In the middle of one target strand sits a glutamate with an aspartate two residues before it, and together they give this site a negatively charged stripe. Nearby are a methionine, an alanine and a leucine from the target's helices, which offer something greasy to press against. The target is an acyl-CoA thioesterase from Pseudobutyrivibrio, and the binder is a nanobody that meets this site with its three CDR loops. Both the complexes and the comparisons between variants come from computer models of target and binder, not from measurements, so whether any of these designs really binds is unknown.

Target sequence: MSEELMEMLAESLNANEFVKYNHIVMDDIELTGATAHIDIVPETLNVLGIAHGGAHFTLADTCAGYTARADGRQYVTQQSNYYFLKGAKSGRITAKGKVVKRTRKFCIIDVEVTDDNGELVSKGTFDYYCVADHQ
Starting nanobody: QVQLQESGGGLVQAGGSLRLSCAASGSTFRILEMGWYRQAPGKQRELLASINRLGAIYYADSVKDRFTISRDNAKNTVYLQINSLKPEDTAVYYCNSILKLGPDSTETYWGQGTQVTVSS

In silico complex, binder last:
Amino acid sequence: MSEELMEMLAESLNANEFVKYNHIVMDDIELTGATAHIDIVPETLNVLGIAHGGAHFTLADTCAGYTARADGRQYVTQQSNYYFLKGAKSGRITAKGKVVKRTRKFCIIDVEVTDDNGELVSKGTFDYYCVADHQ
Amino acid sequence: QVQLQESGGGLVQAGGSLRLSCAASGSTFRILEMGWYRQAPGKQRELLASINRLGAIYYADSVKDRFTISRDNAKNTVYLQINSLKPEDTAVYYCNSILKLGPDSTETYWGQGTQVTVSS
């Protein structure tokens, strides 16, 4: 990945108020996959005291979206199928994206979210539609 | 061969300011995160601030209102502006970096440190 593309993605990320509002931190972006995390705080919990399903989903969608954008193209989320597998009460949850398929028109990205013990807490697949060939 | 070089330390009066710099140089690498730590004699090294490649910033509560971290990615350099200095800020200030050296190679590097001395 070029230095210029990384700077453009970082600028896009820093302009994303929804990512900031959800306490999401992007750790790295690579063509093969991105990594991001949430450090759990009260605002990220549901009424049962575990990480909100929306926090899992938003973390995963952000991670997968920047995995797709690592090729320098613009994308929007087209669809997703997602599973919430284990509650997380505290600590860090970490999303890791993996490219399943990359074509001229779309990307399919798998995401796994793990807790501090490395145990899977949620997972899903995201389809991204390419809306522009450059950033 | 990757090297981190701190600069900008020195002697300053209480209430003064310094700007510390840390430049990464050497072989092909990508900076994932850079951070500033300090260590006073007889104390543990403490994290003060960090900034990752994507712009996420952390500050320790003890310095949040007085210190500002920034970066220049083109120069592989991170800066720490340290204001309103107190004698208690006297320490060796270290730069730390997490570097990606290749597809499966991530390593943590430390600089040699720069002395900051704050006189009362």

Numbering runs sequentially along each chain, so the nanobody positions do not follow an antibody scheme. The glutamate is target E30 and the aspartate is target D28. In the starting model, binder R30 in CDR1 forms salt bridges with both, and binder K100 in CDR3 forms one with E30. From CDR2, the side chain of N52 hydrogen-bonds to the backbone of target M26, R53 pairs with target E3 and lies against M6, and L54 sits among A10, L13, M26, D28 and I29. This design is the first baseline. Each step below tries replacements on the baseline of the moment, and a variant becomes the new baseline only if it ranks better.

The first step makes three replacements: R30->Y, N52->Y and L54->V. They fall on the arginine that pairs with D28 and E30, the asparagine that bonds to the M26 backbone, and the leucine in the greasy patch. The variant ranks far worse, and the baseline stays. The model finds no trustworthy placement for it, so there are no new contacts to read. A likely contributor is the loss of positive charge opposite two acids, though the three changes cannot be separated.

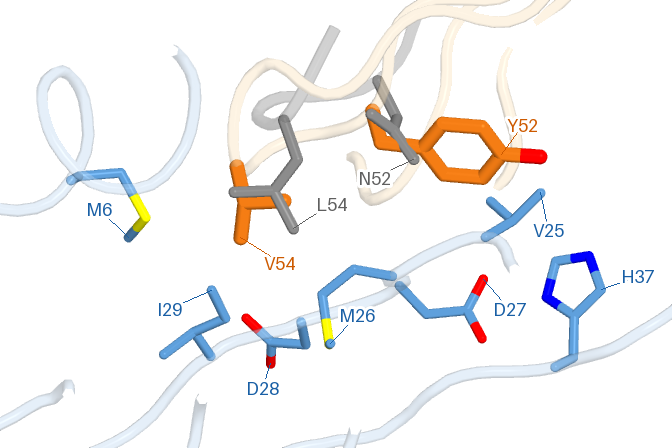
L54->V and N52->Y, with old side chains in gray, new ones in orange and target residues, among them M26, D28 and I29, in blue. The close-ups each come from a single predicted structure, whose polar contacts are dashed; only those that persist from model to model count as bonds in the text.

The next step pairs R30->S with R53->I. The first replaces the partner of D28 and E30; the second replaces the CDR2 arginine that pairs with E3 and rests on M6. The modelled interface deteriorates badly, and the baseline is kept. Again the predicted pose is too uncertain to show what S30 or I53 would touch. Both replacements remove a positive charge that faces target acids, which probably matters, but the step does not say which loss weighs more.

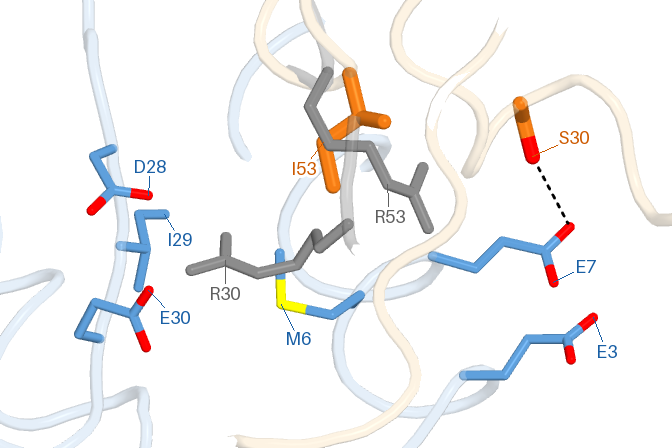
R53->I and R30->S near target residues E3, M6, D28 and E30.

Four replacements come together in the following step: L32->D, N52->D, G55->A and K100->R. L32, in CDR1, makes only slight contact with D28. N52 holds the M26 backbone, G55 has no lasting contact with the target, and K100 pairs with E30. This variant also ranks far worse, leaving the baseline unchanged, and its pose cannot be relied on. The swap at 100 keeps the positive charge, so a plausible culprit is the pair of new aspartates, which add negative charge to a loop surface facing an acidic stripe.

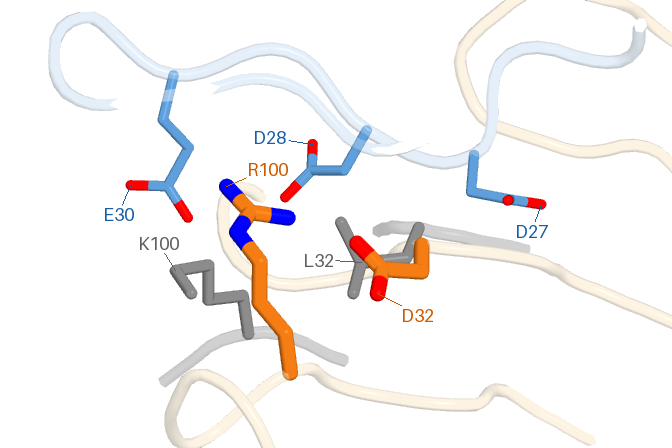
K100->R and L32->D laid onto the baseline's pose, with target residues D27, D28 and E30.

Now L32->E, R53->V, G55->T and K100->L are tried as a set. The old residues are the leucine that grazes D28, the arginine paired with E3 and lying on M6, the glycine without a steady contact, and the lysine paired with E30. The prediction falls a long way, and the baseline holds. No dependable contacts emerge for the new side chains. Overall, the set takes away two positive charges and adds a negative one, an unfavorable trade beside D28 and E30 and the probable reason for the drop.

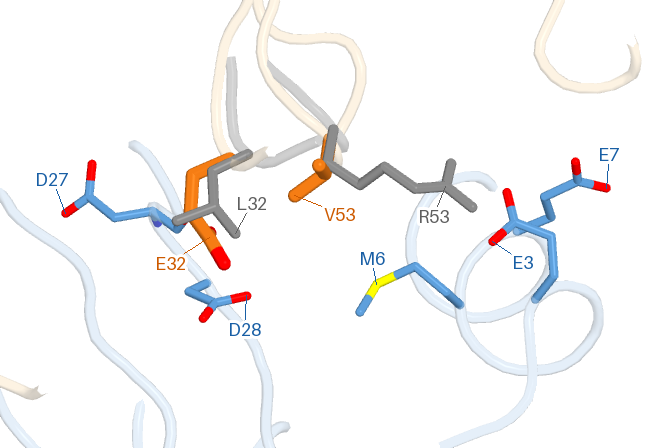
R53->V and L32->E laid onto the baseline's pose, with target residues E3, M6, D27 and D28.

R30->Q, L32->K and L54->E make up the next step. R30 carries the salt bridges to D28 and E30, L32 lightly meets D28, and L54 fills the patch formed by A10, L13, M26, D28 and I29. The variant ranks far worse and is dropped. The model does not settle on a binding arrangement. A lysine does arrive at 32, but the charged glutamate at 54 replaces a greasy side chain in a largely greasy patch, and that is a reasonable suspect.

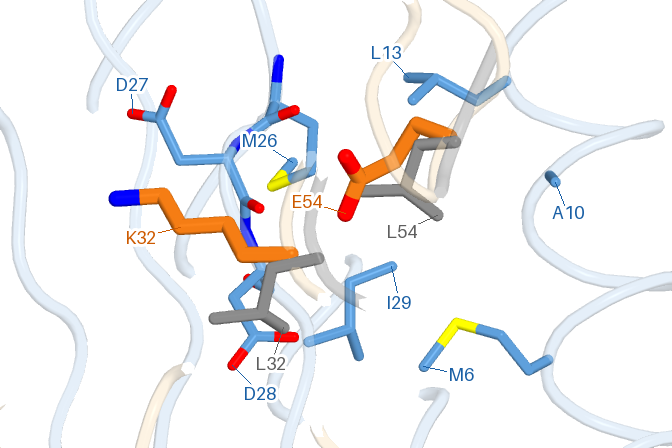
L54->E and L32->K laid onto the baseline's pose, with target residues A10, L13, M26, D28 and I29.

In the step after that, L32->F, G55->S and K100->P are combined. They replace the light contact with D28, a glycine that touches nothing steadily, and the lysine that pairs with E30. The modelled interface deteriorates sharply, so the baseline carries on. Where the new residues would lie is unclear. Proline cannot carry the charge that lysine offers E30, which may explain much of the loss, although F32 and S55 could also contribute.

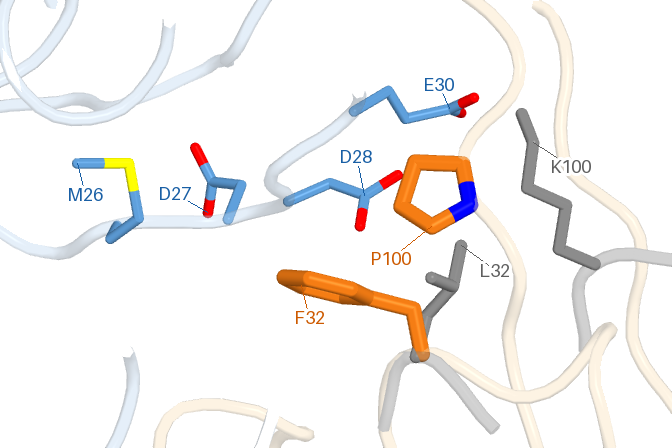
K100->P and L32->F laid onto the baseline's pose, with target residues M26, D28 and E30.

A related set follows: L32->F again, with G55->F and K100->V. The old contacts are the same: a slight touch on D28 from L32, nothing steady from G55, and a salt bridge to E30 from K100. The outcome is far worse once more, and the baseline is retained. The predicted complex is too poorly defined to assign contacts. Valine, like proline, is uncharged, so the lost pairing with E30 is again a likely factor, but the bulky F55 arrives with it and may share the blame.

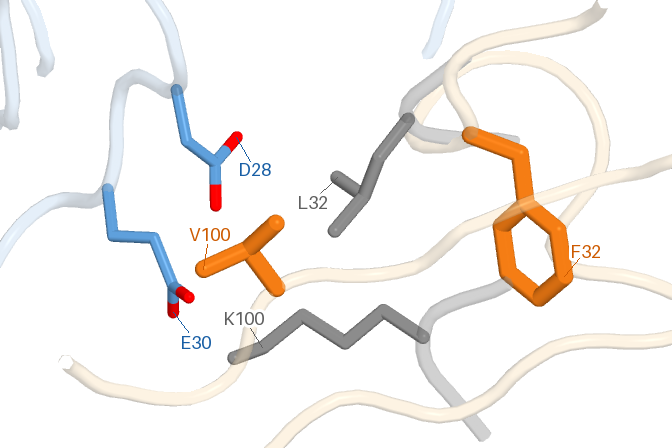
K100->V and L32->F laid onto the baseline's pose, with target residues D28 and E30.

Next, K100->V returns in the company of N52->P. One replaces the lysine that pairs with E30, the other the asparagine whose side chain bonds to the M26 backbone. This pair ranks far worse too, and neither replacement is carried forward. The model offers no firm view of the altered loops. Neither newcomer has a polar side chain, so both the salt bridge and the hydrogen bond are probably lost, with no way to weigh one against the other.

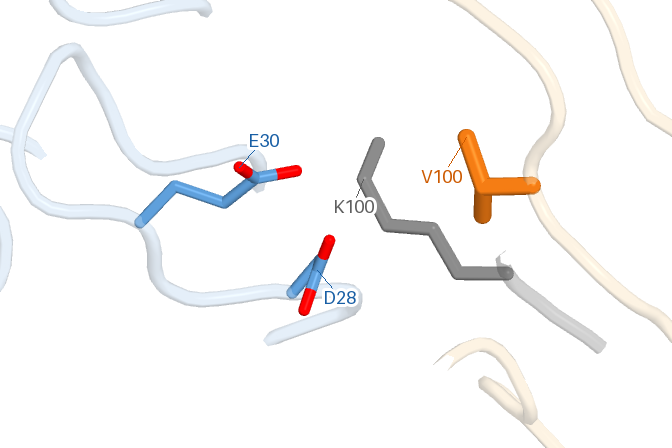
K100->V laid onto the baseline's pose, with target residues D28 and E30.

Two more CDR1 and CDR2 positions change in the next step, R30->K and A56->L. R30 pairs with D28 and E30, while A56 comes only marginally near V25. The variant ranks worse, a plain drop but not as steep as those before it, and the baseline stands. No reliable contacts can be listed for K30 or L56. Lysine preserves the positive charge, so charge alone does not account for the result; the larger side chain at 56 may crowd the site, but that remains a guess.

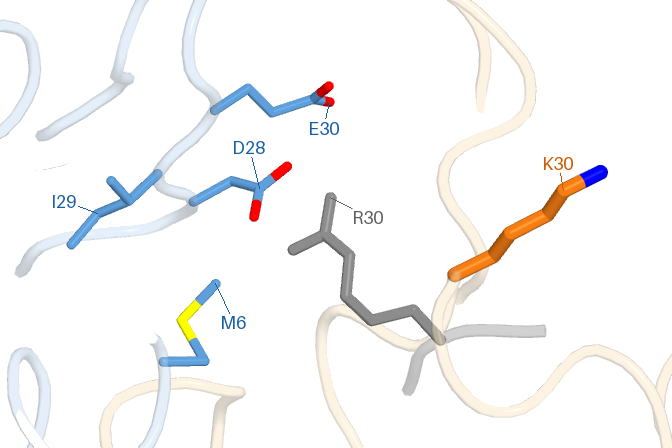
R30->K laid onto the baseline's pose, with target residues M6, D28, I29 and E30.

CDR2 alone is altered by N52->L and L54->G. N52 supplies the hydrogen bond to the M26 backbone, and L54 packs among A10, L13, M26, D28 and I29. The prediction is far worse, and the baseline remains in place. The variant's position on the target is left unresolved. Glycine has no side chain with which to fill the patch, which is a likely cause, though the polar group of N52 disappears in the same step.

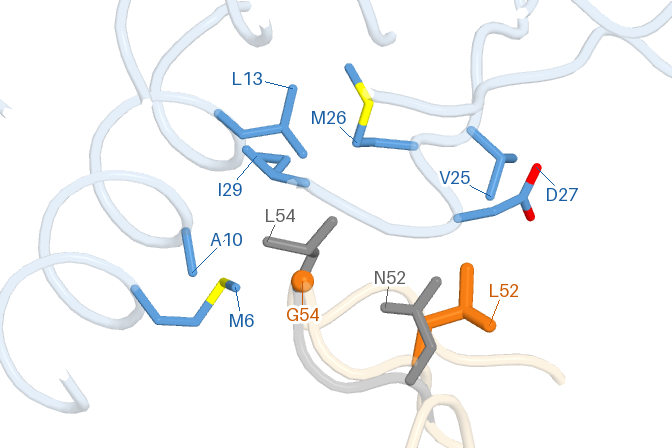
L54->G and N52->L laid onto the baseline's pose, with target residues A10, L13, M26 and I29.

The following step makes four replacements, R30->G, L32->K, L54->F and G55->I. They affect the arginine paired with D28 and E30, the leucine brushing D28, the leucine in the greasy patch, and the glycine with no steady contact. The variant ranks far worse, so none of them is kept. Its pose is not defined well enough to read. The missing charge at 30 is a probable contributor, and K32 evidently does not make up for it; the set says little about F54 taken by itself.

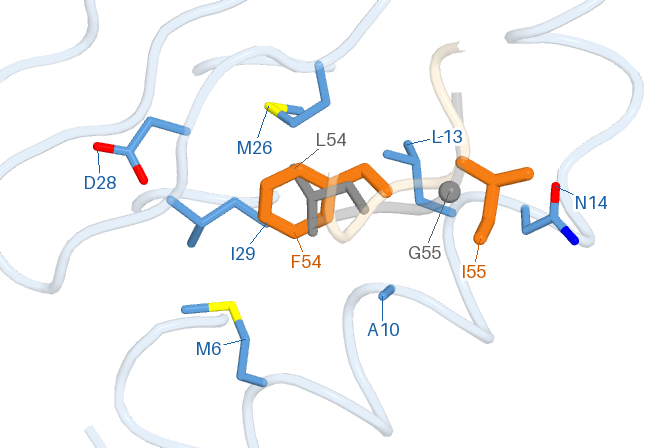
L54->F and G55->I near target residues A10, L13, N14, M26 and I29.

L54->F appears again, this time beside R53->L. R53 forms the salt bridge with E3 and packs against M6, and L54 occupies the patch of A10, L13, M26, D28 and I29. This variant ranks better and becomes the baseline, carrying both L53 and F54. In the model, L53 keeps its contact with M6 but not the salt bridge, while F54 holds every contact of the old leucine and adds M6 and D27. The larger aromatic side chain probably covers more of the greasy patch, though the two replacements are not tested apart.

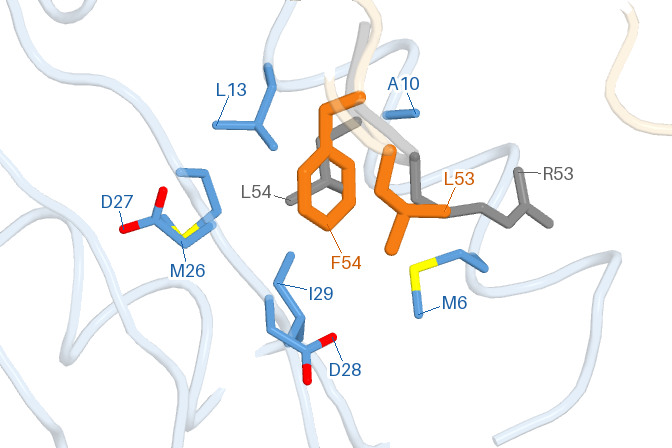
L54->F and R53->L near target residues M6, A10, L13, M26, D27 and I29.

On that baseline, the next step makes F29->Y, I98->L and S105->D. F29 is in CDR1, the other two are in CDR3, and none of the three old residues has a steady contact with the target. The modelled interface improves, and all three replacements are carried forward. Y29 now hydrogen-bonds to E30 and packs on it, whereas L98 and D105 still touch nothing. Elsewhere, the backbone of F54 gains a hydrogen bond to N14, and L53 loses its contact with M6. Tyrosine's added hydroxyl plausibly accounts for the new bond to E30, but the gain in rank belongs to the set.

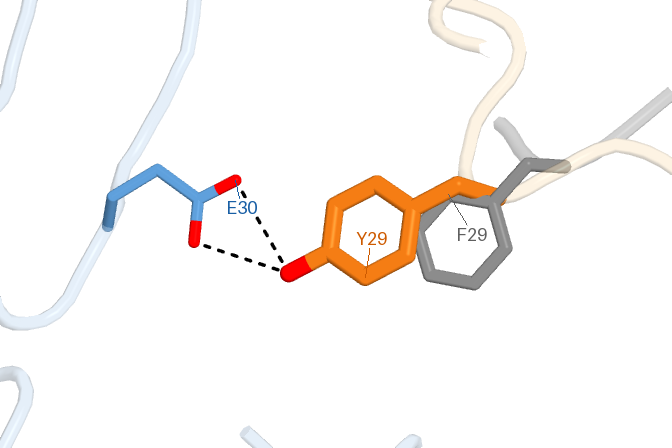
F29->Y beside target residue E30.

The next step returns to the charged residues with R30->Y and K100->R. In the current baseline, R30 pairs with D28 and E30, packs on M6 and hydrogen-bonds to the backbone of I29, while K100 pairs with both D28 and E30. The result is far worse, and the baseline is unchanged. No convincing pose is available for Y30 or R100. Because arginine keeps the charge at 100, the uncharged tyrosine at 30 is the likelier source of trouble, though that is not isolated here.

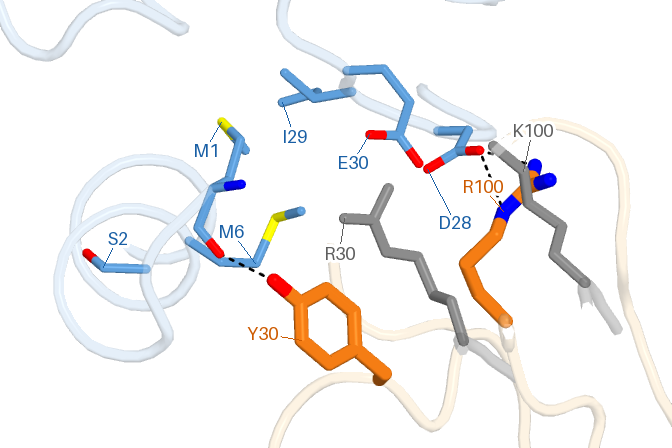
R30->Y and K100->R near target residues M6, D28, I29 and E30.

Y29->G, N52->Y and F54->I are then tried together. Y29 bonds to and packs on E30, N52 bonds to the M26 backbone, and F54 covers M6, A10, L13, M26, D27, D28 and I29 while its backbone bonds to N14. The variant ranks far worse, and the baseline keeps all three old residues. The model cannot say with any assurance where the new ones go. Glycine and isoleucine are both smaller than the aromatics they replace, so lost contact area is a reasonable explanation.

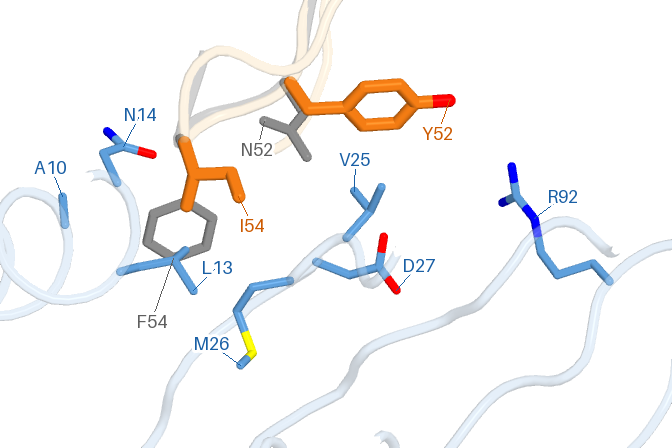
F54->I and N52->Y laid onto the baseline's pose, with target residues A10, L13, N14, M26 and D27.

Another step changes M34->R in CDR1 and L99->I, G102->S and T106->K in CDR3. None of these four residues steadily touches the target in the baseline. The variant ranks better, and all four replacements are adopted. Yet R34, I99, S102 and K106 make no steady contact either, so the contacts do not explain the gain, and no single replacement can be credited with it.

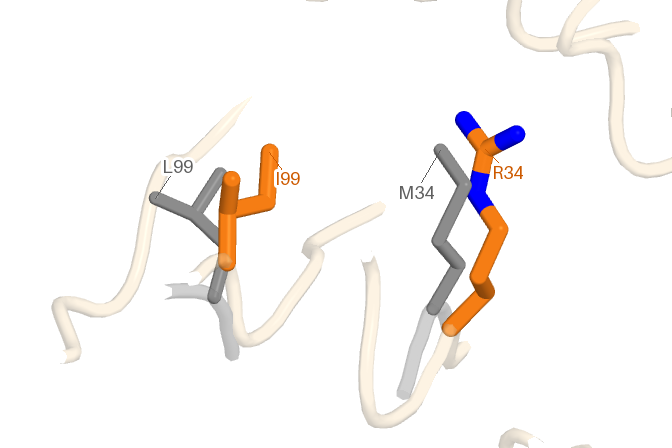
M34->R and L99->I, with no target residue close enough to be drawn.

That variant is the best design overall, and it is predicted to rank far better than the starting nanobody. It differs at nine positions: Y29, R34, L53, F54, L98, I99, S102, D105 and K106.

Best design: QVQLQESGGGLVQAGGSLRLSCAASGSTYRILERGWYRQAPGKQRELLASINLFGAIYYADSVKDRFTISRDNAKNTVYLQINSLKPEDTAVYYCNSLIKLSPDDKETYWGQGTQVTVSS

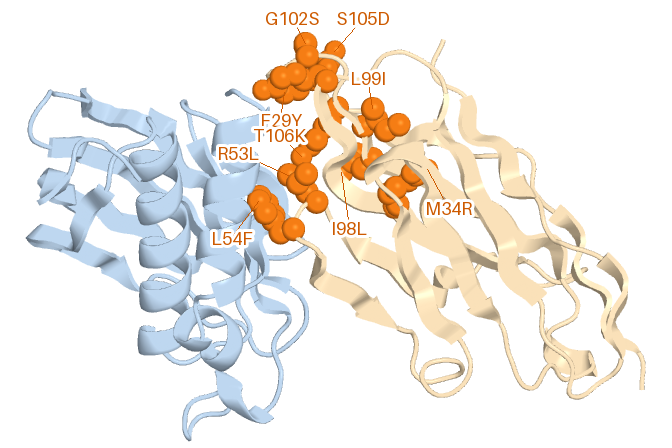
The whole complex, with the target in pale blue, the binder in pale orange and the side chains that differ from the start as orange spheres.

What this target wants, as far as the predictions go, is positive charge against its acidic stripe and a large aromatic side chain in its greasy patch. Binder R30 answers D28 and E30, and every variant that replaces it ranks lower, even the one with lysine, though always alongside other changes. K100 faces the same acids. Uncharged replacements there accompany large drops, and arginine does not succeed in either set that includes it, so lysine is the safer choice. At 54 the predictions favor phenylalanine over leucine when L53 is beside it, but F54 does not rescue a set that lacks R30; valine, glutamate, glycine and isoleucine all appear only in losing sets. N52, with its bond to the M26 backbone, is best left alone, since no set that alters it ranks better. Tyrosine at 29 adds a polar and aromatic contact with E30.

Position 53 is more forgiving: the salt bridge to E3 can go when leucine arrives together with F54, although isoleucine and valine fare badly in other company. Leaving L32 and G55 as they are also looks prudent, because every set that changes them falls far, without showing that either is to blame. Above all, the predictions advise against putting negative charge at the CDR1 and CDR2 positions that face D28 and E30, and against trading away R30 or K100. The replacements away from the contact surface come with better ranks too, but for reasons the modelled contacts do not reveal, so they are worth testing one at a time.